Mutating an antibody Fv against a DUF3718 protein

The target is a DUF3718 domain-containing protein from Gammaproteobacteria, and the sequence used here may be just one domain of it. Its binding site brings together strands, loops and a helix near the C-terminus, and is rich in both acidic and basic side chains.

Target sequence: MKYLSPLLLITCLAAASAQAAEPTAPGDCITLSADQQLVRNRADRDVLLRNGAQHYLVRFERSCSSAAMSPKLAFVTPGREGQLCGAGASNLRTNAQSCAIRAVDPITAEEFTRKARARQ

Starting Fv: VH: QVQLVQSGAEVKKPGASVKVSCKGSGYTFTKSFMHWVRQAPGQRLEWIGEIFPHNGKAKYNQKFKGRVTLTVDISASTAYMELSSLRSEDTAVYYCARRDGYKTLDIWGQGTLVTVSS VL: DVVMTQSPLSLPVTPGEPASISCRSSQSLLDQDGKNLLNWYLQKPGQSPQLLIYGASNRASGVPDRFSGSGSGTDFTLKISRVEAEDVGVYYCMQSGYLPHTFGQGTKVEIK

Here is the predicted structure of the unmutated complex.
């Protein structure tokens, strides 16, 4: 009795992508890096993120003031793992809230530093 | 001194494309965003989009989605705006402008007139 | 899109007299840190725009102190304390808090 099977991968990439109408992508996604810094002092409607060599203003759809003091924070990226996206597709989870992200706005390193100092 | 110098005026027919260049000097090209803004005759200024030369990523005014492409050539310190499928209402002066400070367009190029006519 | 509305659209002035230009935004431009994302530009005849005021009230480098900006949130004002002949041109307010960034209609200042 022998079962065999040539396991060959056939591809199917079903990927049917294009389902929804995507339109406009105001917030292109970014790939989160292990080399990151989150500035959350006085957070309310946004936080500052350095992700590798790139800098961002991460803006929430509503107030996320718990981010300033929460013992734990995590980005939640349910669509594609590790891709932080705007338009409500990603969240910042705090101990008290799940804060939907409206936009991930790129800013320069100088803009990041100036805003971070204003929040100390 | 910081300077943005754009390519010269262009005359195009409807349906064609145009590519305007903007060469930056006097600053570190990769540390500032470059924005593009246009002004049709007698009209207000209209924002087209922005690009960050460090990573080549652009954002666009949705009014122009699908017709505008922003690119950079870091080695030449030059940004480009390409507008396709030209129509007569695209006749305008096209400006590049550097973003420095917090979301402030502080230095502007001299403008490039693009005329679309049959 | 955020609508920016300027008033007046035409402003003839006598040299030496003050001028005042209003700009209103359809959304608040005040960010979380208390900064207003509102800039003023002057476009002199035949020239590209030049920055006059950023953050609603800060003069850009080289801008004379006869120019001042004020306001917060949705209502902003540019004042010229004594208009000079070189101040003619079209003044624009611009918001940089929302994409797309948007400009007012312009206020043409001219000597009468």

None of these binders has been made or tested, so every structure and binding effect is a prediction. Numbering is sequential along each chain and follows no antibody scheme. Binder residues are marked VH or VL.

In the starting design, VH F33 lies against target P106, I107 and T108, and VH N55 hydrogen-bonds to target Q54. VH K59 and R99 pair with target D105 and E111, respectively. VL Q32 holds the backbone of a target loop, while VL D31 and D33 meet positive charges on the helix.

1. As far as predicted binding goes, VH Y102W is strongly detrimental. The tyrosine in CDR-H3 rests against E111 and K115 of the target helix, whereas the tryptophan variant cannot be placed on the target with confidence. The larger ring may not fit there, though no reliable structure is available to show it.

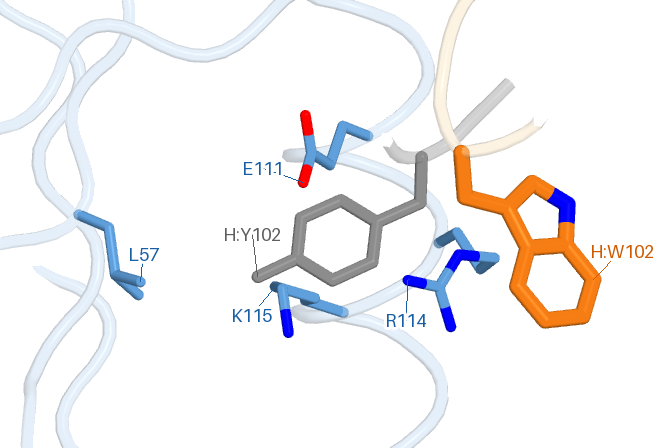
VH Y102W near target L57, E111, R114 and K115, with the old side chain in gray, the new one in orange and target residues in blue. Dashes in these pictures mark polar contacts in a single prediction; a bond that most other predictions lack is treated as absent in the text.

2. With VH S32Q on the binder, predicted affinity roughly matches that of the starting design. The serine in CDR-H1 has no lasting contact, and the longer glutamine only grazes target T108 and E110. Reaching the surface is apparently not enough to help, and the serine stays.

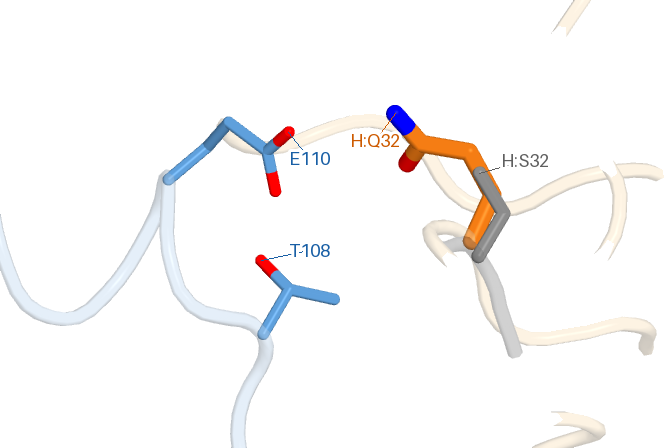
VH S32Q beside target T108 and E110.

3. For VH Y102G together with VL Q32D, the prediction is much weaker binding. Glycine removes the ring that lies against target E111 and K115. Aspartate replaces a glutamine that hydrogen-bonds to the backbone of target R42, D44, R45 and D46. No dependable binding mode emerges, and this trial cannot divide the blame between the mutations.

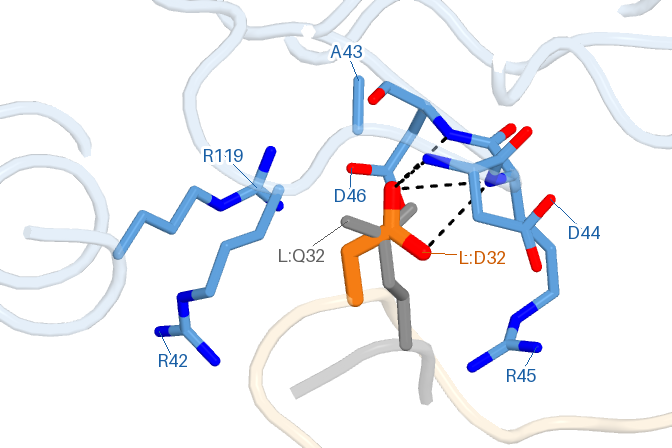
VL Q32D with the target stretch from R42 to D46, and target R119.

4. Following VH K103G, the binder is expected to bind far less tightly. The lysine only brushes target D105 and E111, yet without it the Fv has no well-defined position. Such light contacts do not explain the loss. The positive charge may matter near these acids, or glycine may make CDR-H3 too flexible.

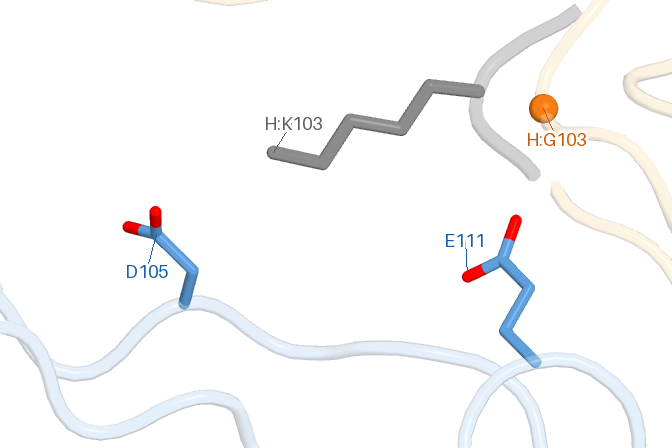
VH K103G, overlaid on the earlier design's pose, near target D105 and E111.

5. For modelled binding, VH K59Y combined with VL Q32E is highly detrimental. Tyrosine cannot keep the lysine's salt bridge to target D105. Glutamate has the shape of glutamine, but lacks its hydrogen-bond donor and brings negative charge toward target D44 and D46. Either mutation could be responsible, and the resulting complex is too uncertain to interpret.

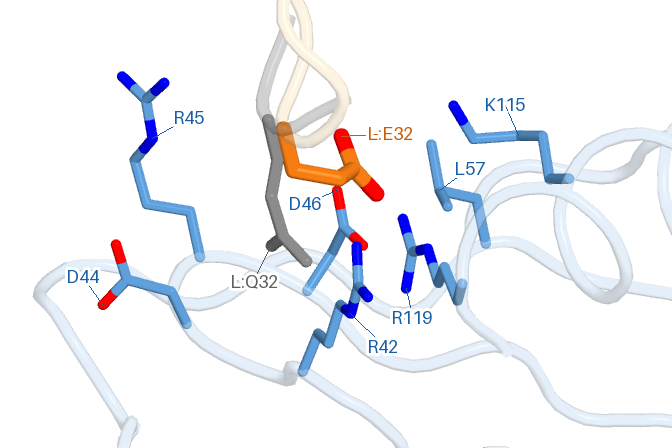
VL Q32E, overlaid on the earlier design's pose, among target residues including R42, D44, R45 and D46.

6. With VH K59R, predicted affinity increases over the starting design. Arginine at this CDR-H2 position keeps the salt bridge to target D105 and the contact with P106, and now also lies against D105. Its broad guanidinium group probably supplies more contact surface for the same charge. This becomes the best design so far.

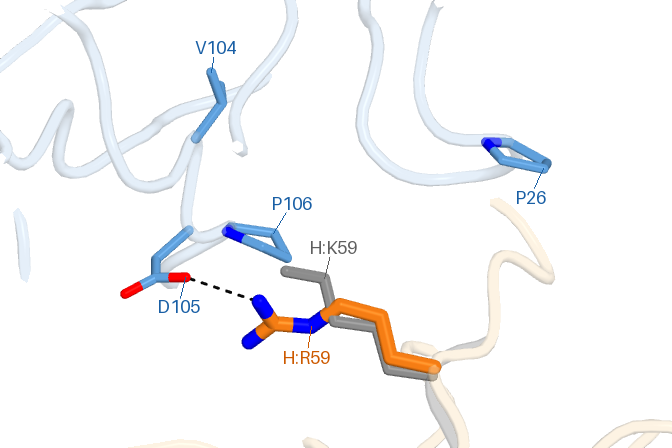
VH K59R with target P26, V104, D105 and P106.

7. For VH D100Y, the prediction is binding far weaker than that of the best design so far. The aspartate makes only a glancing contact with target E111, and the tyrosine variant has no trustworthy placement. The contacts leave the cause open, though the small acid may help shape CDR-H3 in a way a bulky ring cannot.

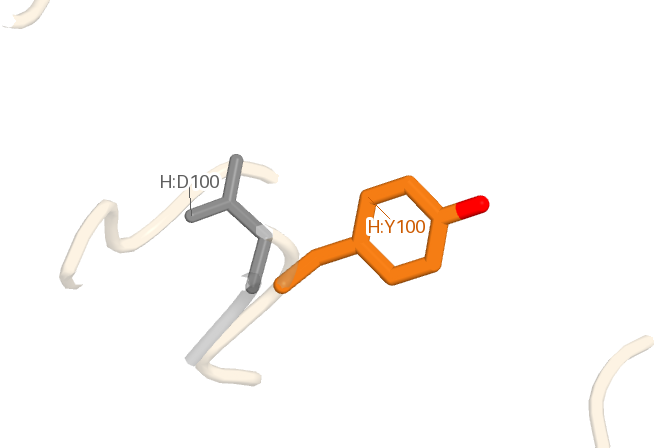
VH D100Y, overlaid on the earlier design's pose, with no target residue near enough to draw.

8. Following VL K35D, the binder is expected to bind more tightly. The lysine in CDR-L1 has no steady partner, while the aspartate forms a salt bridge with target R114. Reversing the charge probably suits this side of the helix, where target K115 and R119 are also positive. The mutation is carried forward with VH K59R.

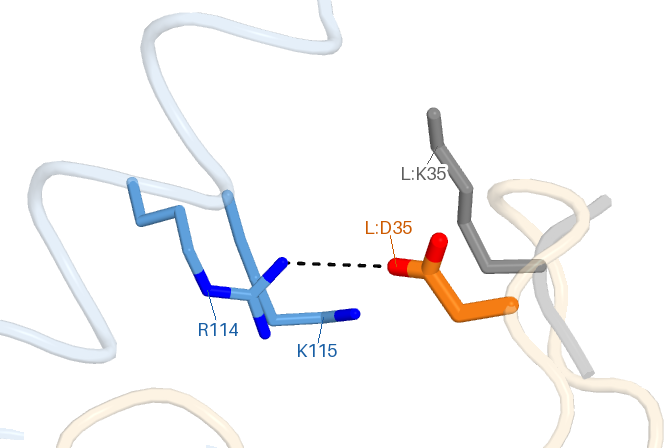
VL K35D near target R114 and K115.

9. In terms of predicted binding, VH S32Q plus VH H54Y is beneficial. In CDR-H2, the histidine's hydrogen bond to target Q54 gives way to tyrosine packing against A53 and Q54, while VH Q32 skims target T108 and E110. Elsewhere, VH K103 settles against target E111 and takes over the salt bridge from VH R99. VH F52 loses its packing with target T108, as does VH N55 with target Q54. Trial 2 makes the tyrosine the likelier contributor, but it is not tried alone here. Both mutations are kept.

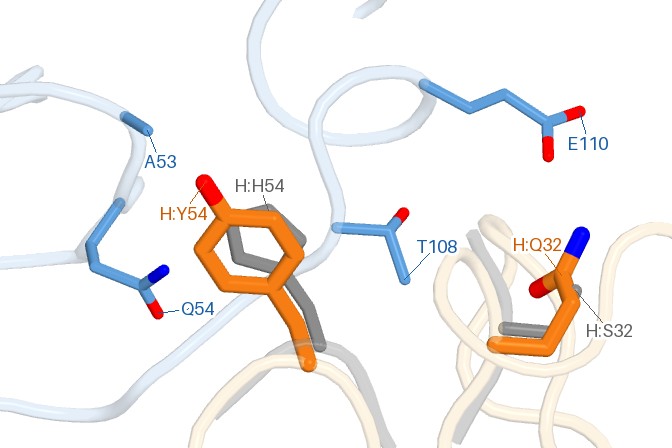
VH H54Y and VH S32Q with target A53, Q54, T108 and E110.

10. With VL Q32D alone, computed affinity falls far below that of the best design so far. The hydrogen bonds to the backbone of target R42, D44, R45 and D46 disappear. The aspartate sits against target R45 and D46, close to the latter's negative charge, and the Fv shifts. VH R99 regains its salt bridge to target E111, which evidently does not compensate. Lost hydrogen bonds and charge repulsion are the likely causes, and may also contribute in trials 3 and 5.

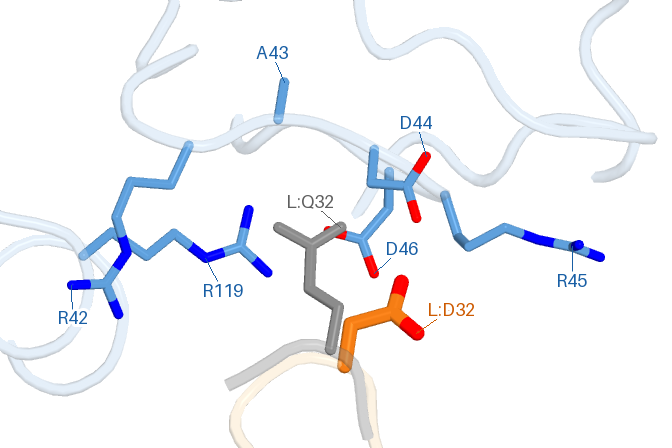
VL Q32D beside target R42, A43, D44, R45, D46 and R119.

11. For VH R59K with VL Q32D, the prediction is greatly weakened binding. The lysine still pairs with target D105 but loses the contact with P106, and the aspartate again trades backbone hydrogen bonds for a like charge near target D46. The Fv moves, breaking the hydrogen bonds from VH N55 to target Q54 and from VH R99 to target P106. Because VL Q32D is so damaging alone, this trial says little about the lysine.

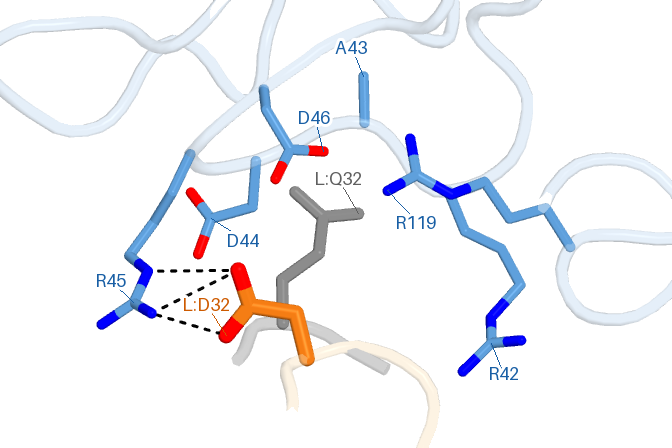
VL Q32D with target residues R42 through D46 and R119.

12. Following VH N55Y, the binder is predicted to hold the target much less tightly. The asparagine's hydrogen bond to target Q54 is replaced by one to the backbone of A53. The new ring leans on target Q54, while the neighbouring VH Y54 loses that contact. Two adjacent tyrosines may compete for one small surface that a compact polar residue serves better.

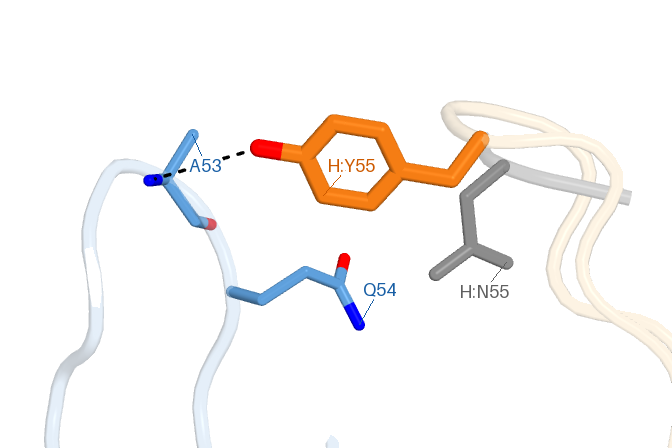
VH N55Y next to target A53 and Q54.

13. As far as modelled binding goes, VH Y54L with VL Y98E is beneficial. The leucine only just reaches target A53 and Q54, where the tyrosine lay firmly, and VH N55 recovers its packing against Q54. In CDR-L3, a tyrosine that hardly meets target R59 and R102 becomes a glutamate that forms salt bridges with both. Those bridges are a plausible source of the gain, though this trial alone cannot separate the mutations. Both enter the best design so far.

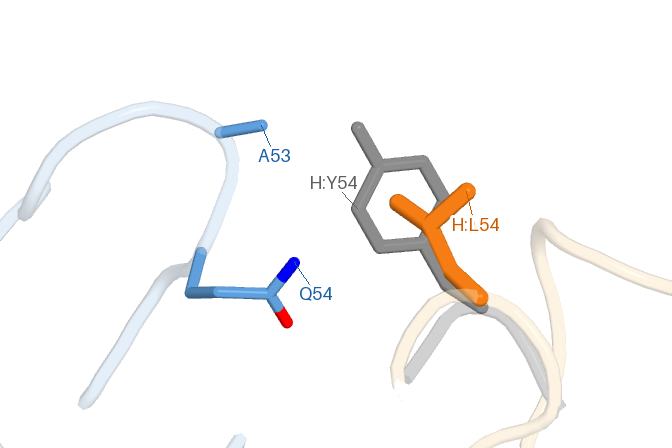
VH Y54L next to target A53 and Q54.

14. With VH L54Y, predicted affinity is about level with the best design so far. Packing against target A53 and Q54 returns, but VH N55 loses its own packing with Q54, so the changes may cancel. Since the two residues perform alike here, the gain in trial 13 most likely comes from VL Y98E. The leucine stays.

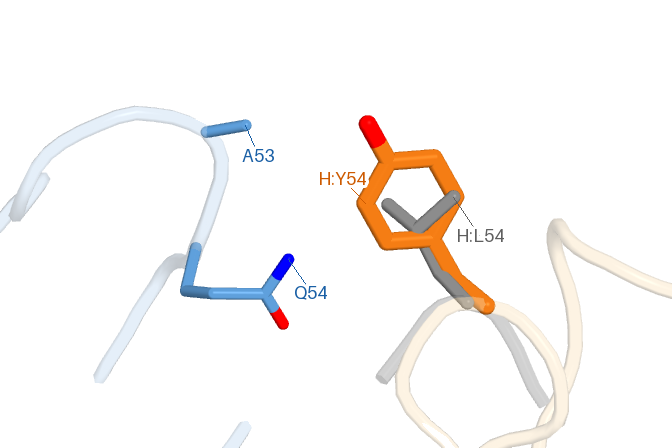
VH L54Y next to target A53 and Q54.

The best design overall is that of trial 13, which is predicted to bind far better than the start. It carries VH S32Q, H54L and K59R, and VL K35D and Y98E.

Final Fv: VH: QVQLVQSGAEVKKPGASVKVSCKGSGYTFTKQFMHWVRQAPGQRLEWIGEIFPLNGKARYNQKFKGRVTLTVDISASTAYMELSSLRSEDTAVYYCARRDGYKTLDIWGQGTLVTVSS VL: DVVMTQSPLSLPVTPGEPASISCRSSQSLLDQDGDNLLNWYLQKPGQSPQLLIYGASNRASGVPDRFSGSGSGTDFTLKISRVEAEDVGVYYCMQSGELPHTFGQGTKVEIK

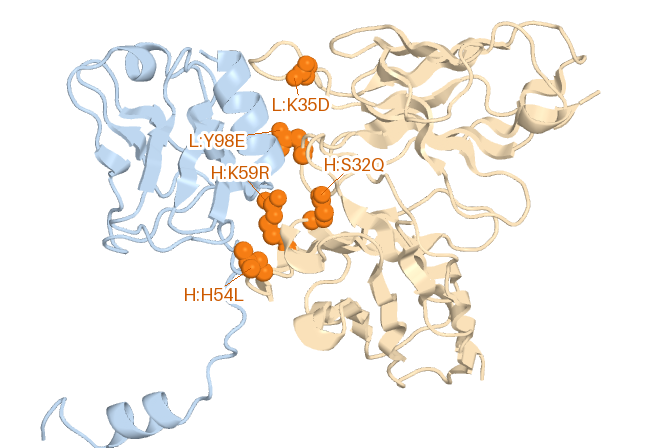
The whole final complex, with the target in pale blue, the binder in pale orange and side chains that differ from the start as orange spheres.

The predictions favor a binder that answers each charged patch of this target with the opposite charge. VL supplies the acids: E98 for target R59 and R102, D31 for target K115, and D33 for target K115 and R119. Aspartate is also preferred to lysine at VL 35, although its bridge to target R114 is not among the final design's main contacts. VH supplies the bases, with R59 for target D105 and K103 for target E111.

Alongside these charges, the predictions favor neutral amides at VL Q32, for the target backbone around R42 to D46, and at VH N55, for target Q54. Aromatic rings provide packing, with VH F33 against target P106 to T108 and VH Y102 against the helix, at R114 in the final complex. VH 32 accepts serine or glutamine, and VH 54 leucine or tyrosine. The changes to avoid are an acid at VL 32, tyrosine at VH 55 or 100, tryptophan at VH 102 and glycine at VH 103. CDR-H3 calls for particular care, even where its side chains scarcely reach the target.